Researcher: The target is a Tox-HNH-HHH domain-containing protein from Bacillaceae.

Target sequence: MRVYRDIDDTVLNKEYEIITRKGTFVTKIVADEKLVVDMPYIGKGKQSTNSEGWLRDNKYYFNELYKLHPEYFSDANIKNLNNGWAIVNDAVFRRHFPQYDIVGLKGKPLVHHHIGGGGQAMAIPQPLHPGSGGIHNIEKQIGIWGKNQENAERLQVFIK

Starting minibinder: MSYFDDLSDEDFEEMGDDEAEYFINTYIHYLKSGGKLEGYDPSFAEYMAEFIEAYLKYKKKLQ

Co-folded model of the target and the binder:
Amino acid sequence: MRVYRDIDDTVLNKEYEIITRKGTFVTKIVADEKLVVDMPYIGKGKQSTNSEGWLRDNKYYFNELYKLHPEYFSDANIKNLNNGWAIVNDAVFRRHFPQYDIVGLKGKPLVHHHIGGGGQAMAIPQPLHPGSGGIHNIEKQIGIWGKNQENAERLQVFIK
Amino acid sequence: MSYFDDLSDEDFEEMGDDEAEYFINTYIHYLKSGGKLEGYDPSFAEYMAEFIEAYLKYKKKLQ
């Protein structure tokens, strides 16, 4: 399954510099279907939604990921999940996702990222989420931001 | 400078109140544990505190 629909995989597998105040590291945007959870569509302008109307809920995302792949979660992260605390990019998680086994990302909180602003979300270490070198800006640069907007608007008609 | 000095309003809108609450609850837990959470990077407290500060400044700007 393609995580970034209609985008060439060679573009997605390109290395990018992530520049932070605390340092610079190089990583890839690896589209990893093993992290994909389908988030429900709620409607534009609804509470806890992104700009296109898809649910924004880290607890929902990680509970669904746990149901699909409990092996990604250490005992410590299962405790975090059950208490609504952030899931940590710890050794167990990094064993399954070596693309996150990088200085600057190890031991950081994981958050869910709506791929291209759409309804499919994947876990990323939080330093990749915001900022000028983050996944949001890379998606804008490669032209995938907003591709799900037509689908969201079609769904909005049925939800009211 | 903090981890979050280069964030735009769009970046904070993408994260939303959900991500902020997620971080705040985790940071409170970290403090109650005496700063000793298994699996967390040693810089975690500084990172979380800087995020919360940046997000609160953003929210204050909206009022």

Modeller: All structures and binding outcomes here are computed predictions, not measurements.

Researcher: With Leu7Val and Asp11Gly, does the binder still hold onto the target as well as before?

Modeller: Yes, about as well, by prediction. Val7 keeps leucine's contact with target Pro130 and adds Gly131, while Gly11 gives up its contact with Pro130. These changes may offset each other. The starting design remains the current lead.

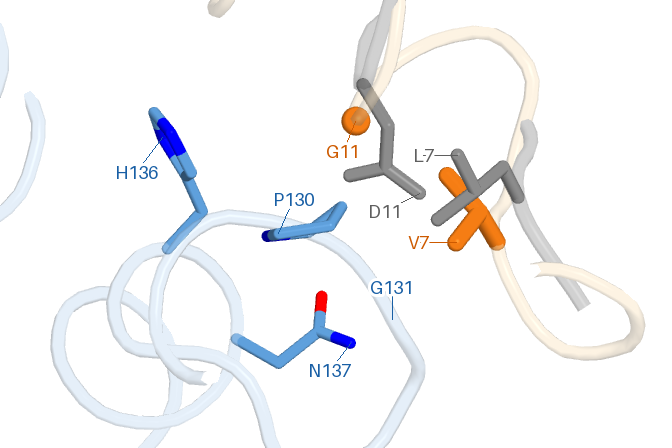
Leu7Val and Asp11Gly near target Pro130 and Gly131, with old side chains gray, new ones orange and target residues blue. Dashes in these pictures mark polar contacts in a single prediction; the text counts only contacts that most of the models share.

Researcher: Up, down or flat: how do Glu46Lys and Phe51Tyr affect binding?

Modeller: Sharply down, in the prediction. Binder Glu46 has no lasting target contact, and Phe51 only grazes target Gln126. The variant cannot be placed reliably, so contacts don't explain the loss.

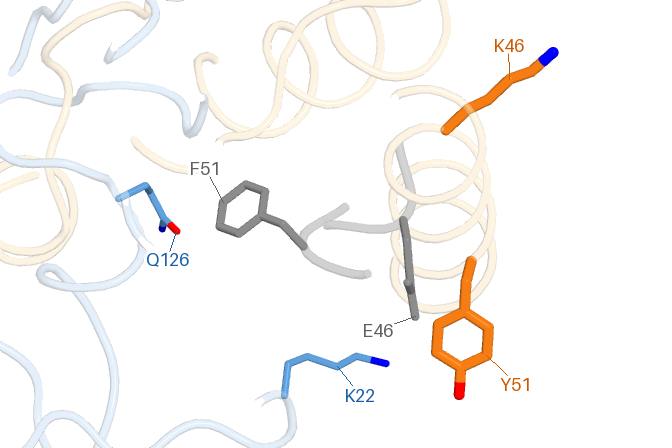
Glu46Lys and Phe51Tyr overlaid on the earlier pose, near target Lys22 and Gln126.

Researcher: Is it true that Tyr3His, Glu19Pro and Phe23Arg would leave binding unaffected?

Modeller: No, predicted binding drops. Pro19 loses glutamate's hydrogen bonds to target Gln126 and His129, and may strain the binder's second helix. Arg23 bonds to His129 but abandons the nonpolar contacts with target Pro109 and Val111. His3 adds contact with target Pro127, apparently too little to compensate.

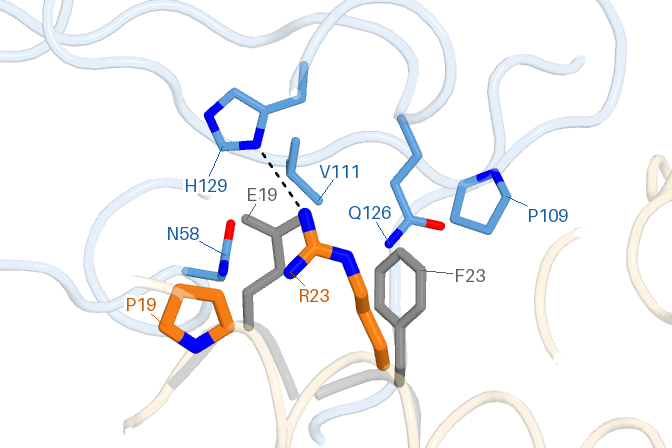
Phe23Arg and Glu19Pro near target Pro109, Val111, Gln126 and His129.

Researcher: Assume Tyr3Phe, Glu14Ser and Tyr40Phe are introduced. Is binding predicted to drop?

Modeller: Yes, it is. Phe3 lets go of target Lys22, and Ser14 loses a backbone hydrogen bond to target Arg56. Phe40 still rests against target Val88. Both tyrosines lose their hydroxyls, but no edit can be singled out.

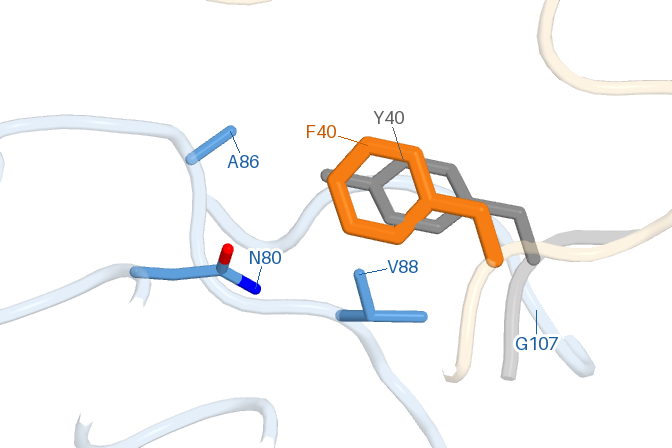
Tyr40Phe near target Asn80, Ala86 and Val88.

Researcher: Classify Glu19Asp with Asp41Phe as affinity-enhancing, affinity-reducing or neutral.

Modeller: Affinity-reducing, as modelled. Asp19 bonds to target Asn58 instead of Gln126 and His129, probably because it is too short to reach them. Phe41 forfeits a salt bridge to target Lys108 and a backbone hydrogen bond to Gly107.

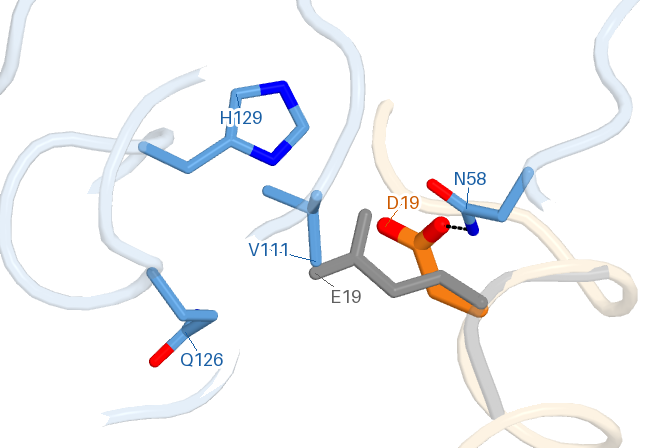
Glu19Asp near target Asn58, Gln126 and His129.

Researcher: Do Phe44Ile and Tyr47His make it bind better?

Modeller: No, predicted binding stays about the same. Ile44 lies against target Pro109 and now Lys108, and His47 preserves the hydrogen bond to target Gln126. Each seems to cover its predecessor's role, but neither is kept.

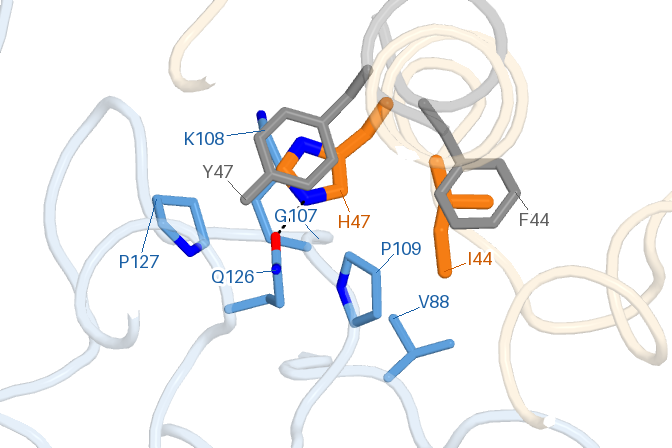
Tyr47His and Phe44Ile near target Lys108, Pro109 and Gln126.

Researcher: With Glu19Leu, Phe44Tyr and Tyr47His, does it hold on as well?

Modeller: No, it is predicted to hold less well. Leu19 still touches target Val111 but cannot hydrogen-bond to Gln126 or His129. His47 also lacks its Gln126 bond here, while Tyr44 adds contact with target Lys108. The missing polar contacts are a plausible cause.

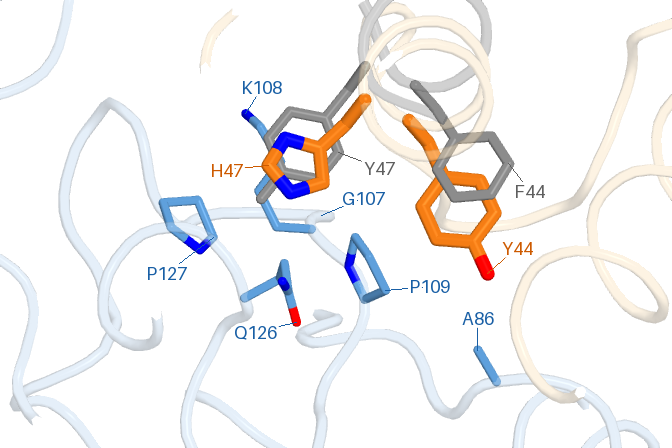
Tyr47His and Phe44Tyr near target Lys108, Pro109 and Gln126.

Researcher: Up, down or flat for Asp11Glu, Met15Ile and His29Glu?

Modeller: Predicted binding goes up, making this the current lead. Where Asp11 touches target Pro130, the longer Glu11 forms a salt bridge with target Arg21 and bonds to the Ser132 backbone. Ile15 keeps Pro130 and adds a backbone hydrogen bond to target Arg56, which also pairs with binder Asp18. Glu29 stays against target Trp85. These gains seem to outweigh losses such as binder Asp41's salt bridge, though the edits share the credit.

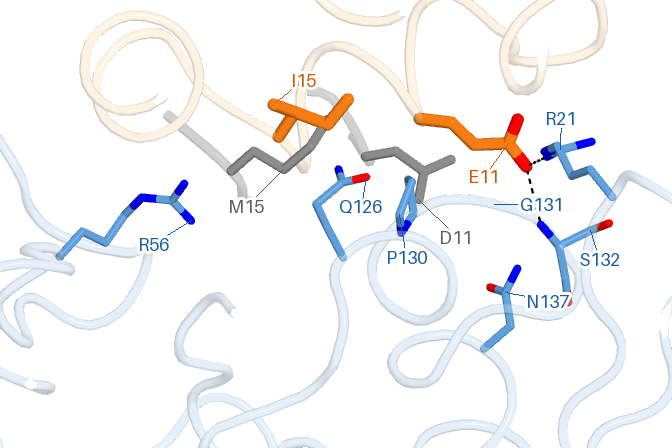
Asp11Glu and Met15Ile near target Arg21, Arg56, Pro130 and Ser132.

Researcher: Would Leu7Tyr and Leu37Ile leave binding unaffected?

Modeller: No, computed binding rises, and both edits join the current lead. Their partners are unchanged: target Pro130 for Tyr7 and target Trp85 for Ile37. The benefit may be indirect, since binder Glu38 gains a backbone hydrogen bond to target Asn80 and binder Phe44 meets target Lys108.

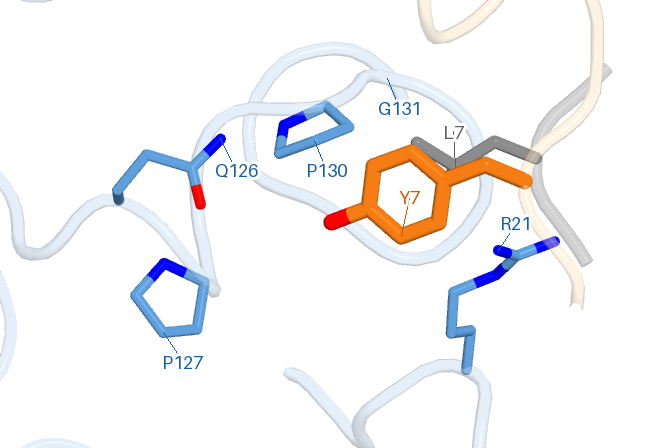
Leu7Tyr near target Pro130 and Gly131.

Researcher: Suppose Tyr7Val follows. Is binding predicted to drop?

Modeller: No, it is predicted to rise, and Val7 is kept. Valine touches target Gly131 as well as Pro130. Binder Glu11 trades its Arg21 salt bridge for hydrogen bonds to target Asn137 and the Gly131 backbone. The compact side chain may fit this target loop better than tyrosine does.

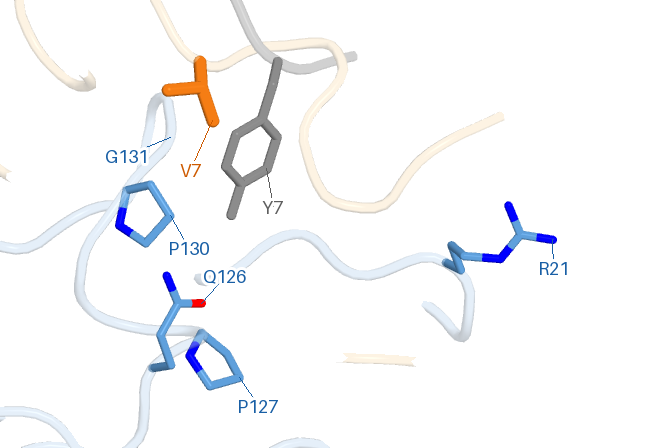
Tyr7Val near target Arg21, Pro130 and Gly131.

Researcher: How would you classify Val7Thr with Tyr40Glu?

Modeller: Strongly affinity-reducing, by prediction. Thr7 only brushes the target loop that valine sits against. Glu40 loses tyrosine's packing with target Asn80, Ala86 and Val88, along with its bond to the Ala86 backbone. Both edits put more polar groups on largely nonpolar surfaces, which is probably costly.

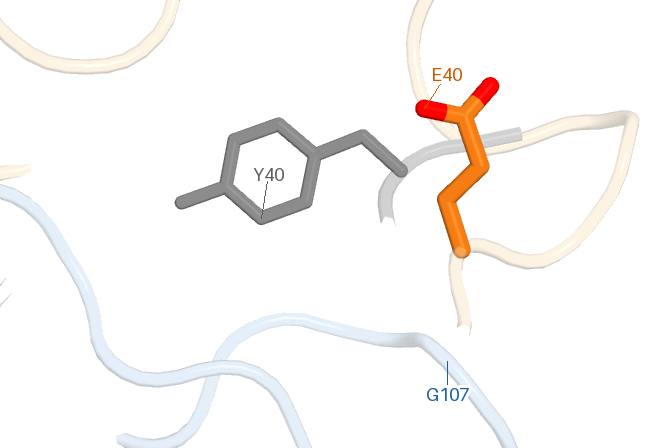
Tyr40Glu near target Gly107, with the old binder overlaid on the new pose.

Researcher: Do Glu29Lys and Glu38Gln improve binding?

Modeller: No, modelled binding is far worse. Neutral Gln38 loses the salt bridge to target Lys79 and the backbone hydrogen bond to Asn80. Lys29 still touches target Trp85, though its reversed charge may also matter at a site rich in basic residues.

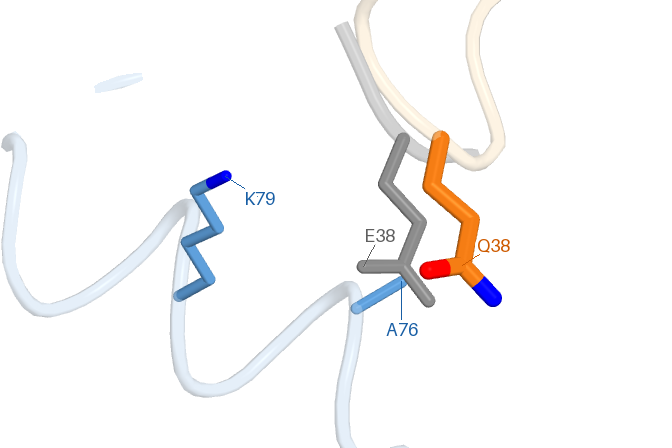
Glu38Gln near target Ala76 and Lys79.

Researcher: Does the Glu19Leu and Glu38Thr variant hold on as well as the current lead?

Modeller: No, its predicted hold is far weaker. No trustworthy bound arrangement emerges, but chemistry suggests why: leucine cannot supply Glu19's hydrogen bonds to target Gln126 and His129, and threonine lacks the charge to pair with target Lys79.

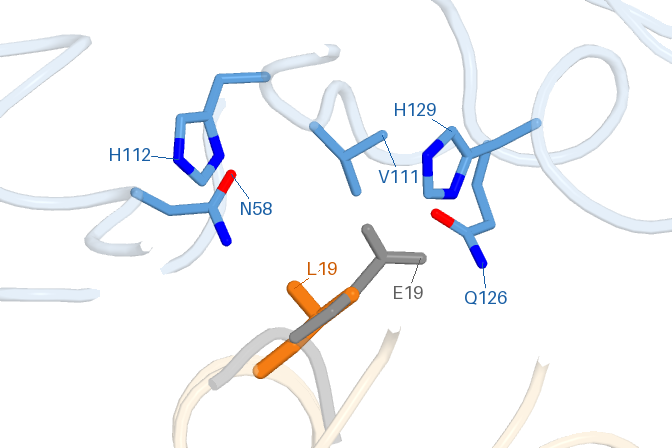
Glu19Leu near target Val111, Gln126 and His129.

Researcher: Up, down or flat with Ser8Thr and Phe51Leu?

Modeller: Up, as computed, and both edits are carried forward. Leu51 settles against target Gln126, which phenylalanine only skims, and Thr8 makes faint new contact with target Arg21. Salt bridges return from binder Glu11 and Asp18 to target Arg21 and Arg56, respectively. The smaller leucine may let the binder seat better, but this step doesn't separate the edits.

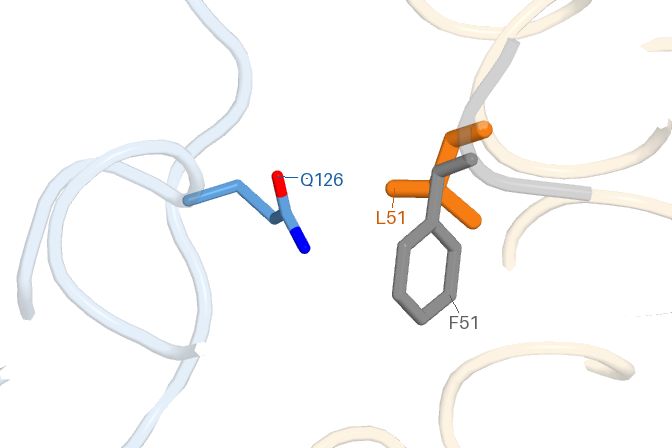
Phe51Leu beside target Gln126.

Researcher: Is it true that Phe23Met would leave binding unaffected?

Modeller: No, binding is expected to drop. Phe23 spans target Ala86, Pro109, Val111 and Gln126, whereas methionine retains only Pro109. A broad, rigid ring seems to fill this space better than a flexible chain.

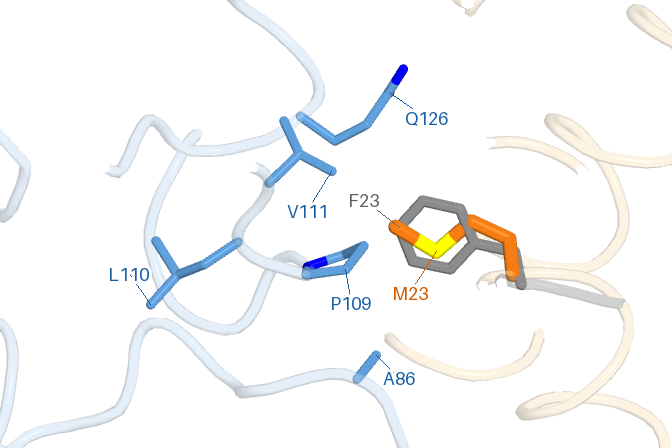
Phe23Met near target Ala86, Pro109, Val111 and Gln126.

Researcher: Assume Glu38Ala and Tyr40Leu are introduced. Is binding predicted to drop?

Modeller: Yes, steeply. The variant's placement is uncertain, so its contacts are unknown. Alanine cannot form Glu38's salt bridge to target Lys79, and leucine lacks the ring and hydroxyl that Tyr40 offers target Ala86. Either loss could contribute.

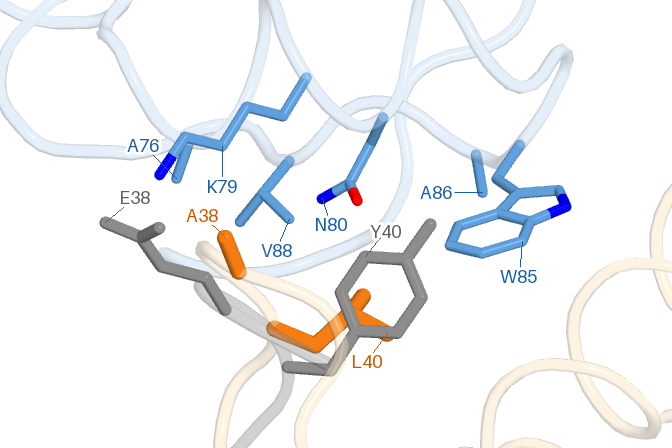
Tyr40Leu and Glu38Ala overlaid on the earlier pose, near target Lys79, Asn80 and Ala86.

Researcher: Is Glu11Asp with Tyr22Met enhancing, reducing or neutral?

Modeller: It greatly reduces predicted affinity. The shorter Asp11 loses target Arg21 and Ser132, contacting Pro130 and the Gly131 backbone instead. Met22 keeps target Asn58, Trp85 and Ala86 but loses Lys59. Binder Ile15 and Asp18 also lose their bonds to target Arg56, suggesting a wider disturbance.

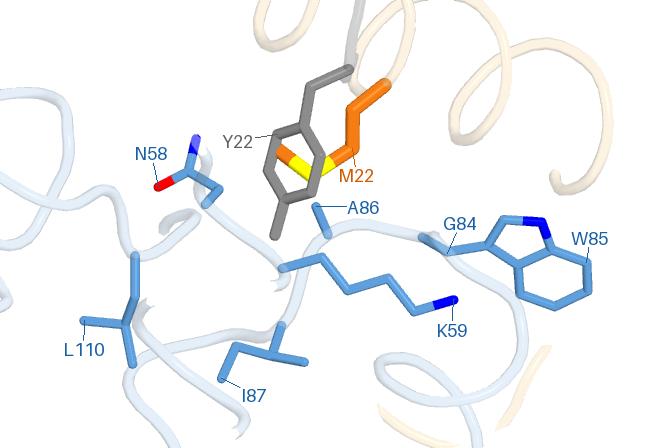
Tyr22Met near target Asn58, Lys59, Trp85 and Ala86.

Researcher: Do Glu19Gln and Ile37Phe make it bind better?

Modeller: No, it is predicted to bind far worse. Gln19 keeps target Val111 but loses the hydrogen bonds to Gln126 and His129, hinting that the carboxylate matters as well as length. Phe37 still meets target Trp85, but its bulk may disturb neighbouring binder Glu38, which loses its salt bridge.

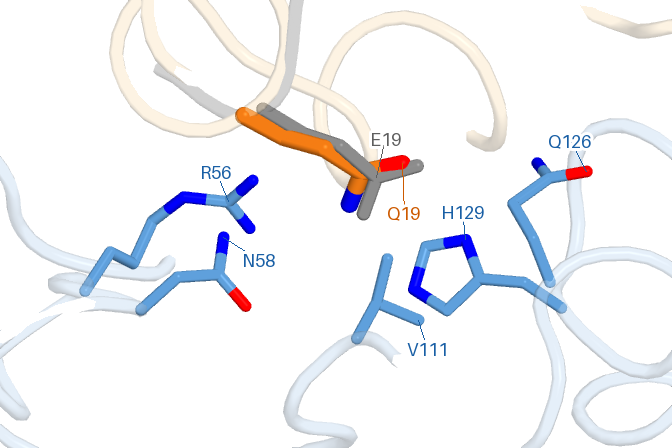
Glu19Gln near target Val111, Gln126 and His129.

Researcher: Does the Phe44Tyr variant hold on as well as before?

Modeller: No, far less well in the prediction. Phe44 nestles among target Val88, Lys108 and Pro109, while tyrosine keeps only Pro109. Binder Glu11 and Glu38 lose their salt bridges too. Since isoleucine is tolerated in an earlier paired step, the likely problem is the added hydroxyl's length and polarity.

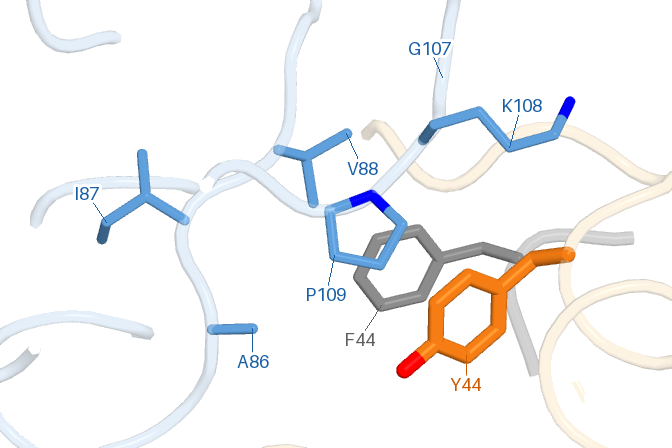
Phe44Tyr near target Val88, Lys108 and Pro109.

Researcher: Which design is best overall?

Modeller: The current lead, with Leu7Val, Ser8Thr, Asp11Glu, Met15Ile, His29Glu, Leu37Ile and Phe51Leu. It is predicted to bind far better than the start, with a confidently modelled interface.

Final sequence: MSYFDDVTDEEFEEIGDDEAEYFINTYIEYLKSGGKIEGYDPSFAEYMAELIEAYLKYKKKLQ

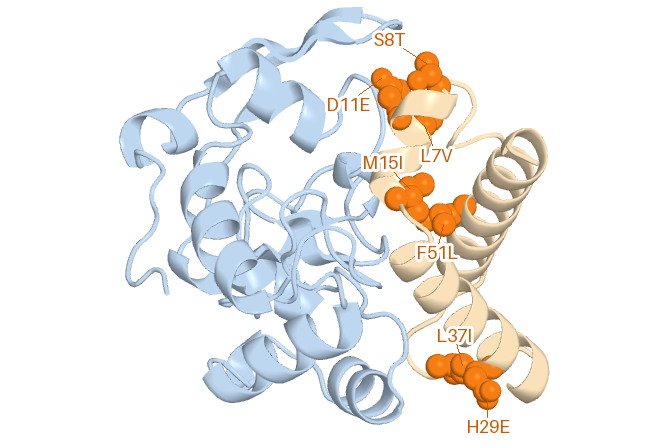
The final complex, with the target pale blue, the binder pale orange and side chains that differ from the start as orange spheres.

Researcher: What does this target want from a binder?

Modeller: The predictions favor a nonpolar centre bordered by well-placed acids. Binder Phe23 and Phe44 cover the patch around target Pro109, while binder Tyr22, Ile37 and Tyr40 surround target Trp85 and Ala86. Glutamate suits binder position 19 for target Gln126 and His129, position 38 for target Lys79, and position 11 for target Arg21 and Ser132. Valine beats tyrosine at binder position 7, and leucine at 51 accompanies a gain.

They argue against methionine at binder position 23 and tyrosine at 44, each tested alone. Every variant replacing Glu19, Glu38 or Tyr40 also fares worse, so those look worth keeping, although that evidence comes from combined edits.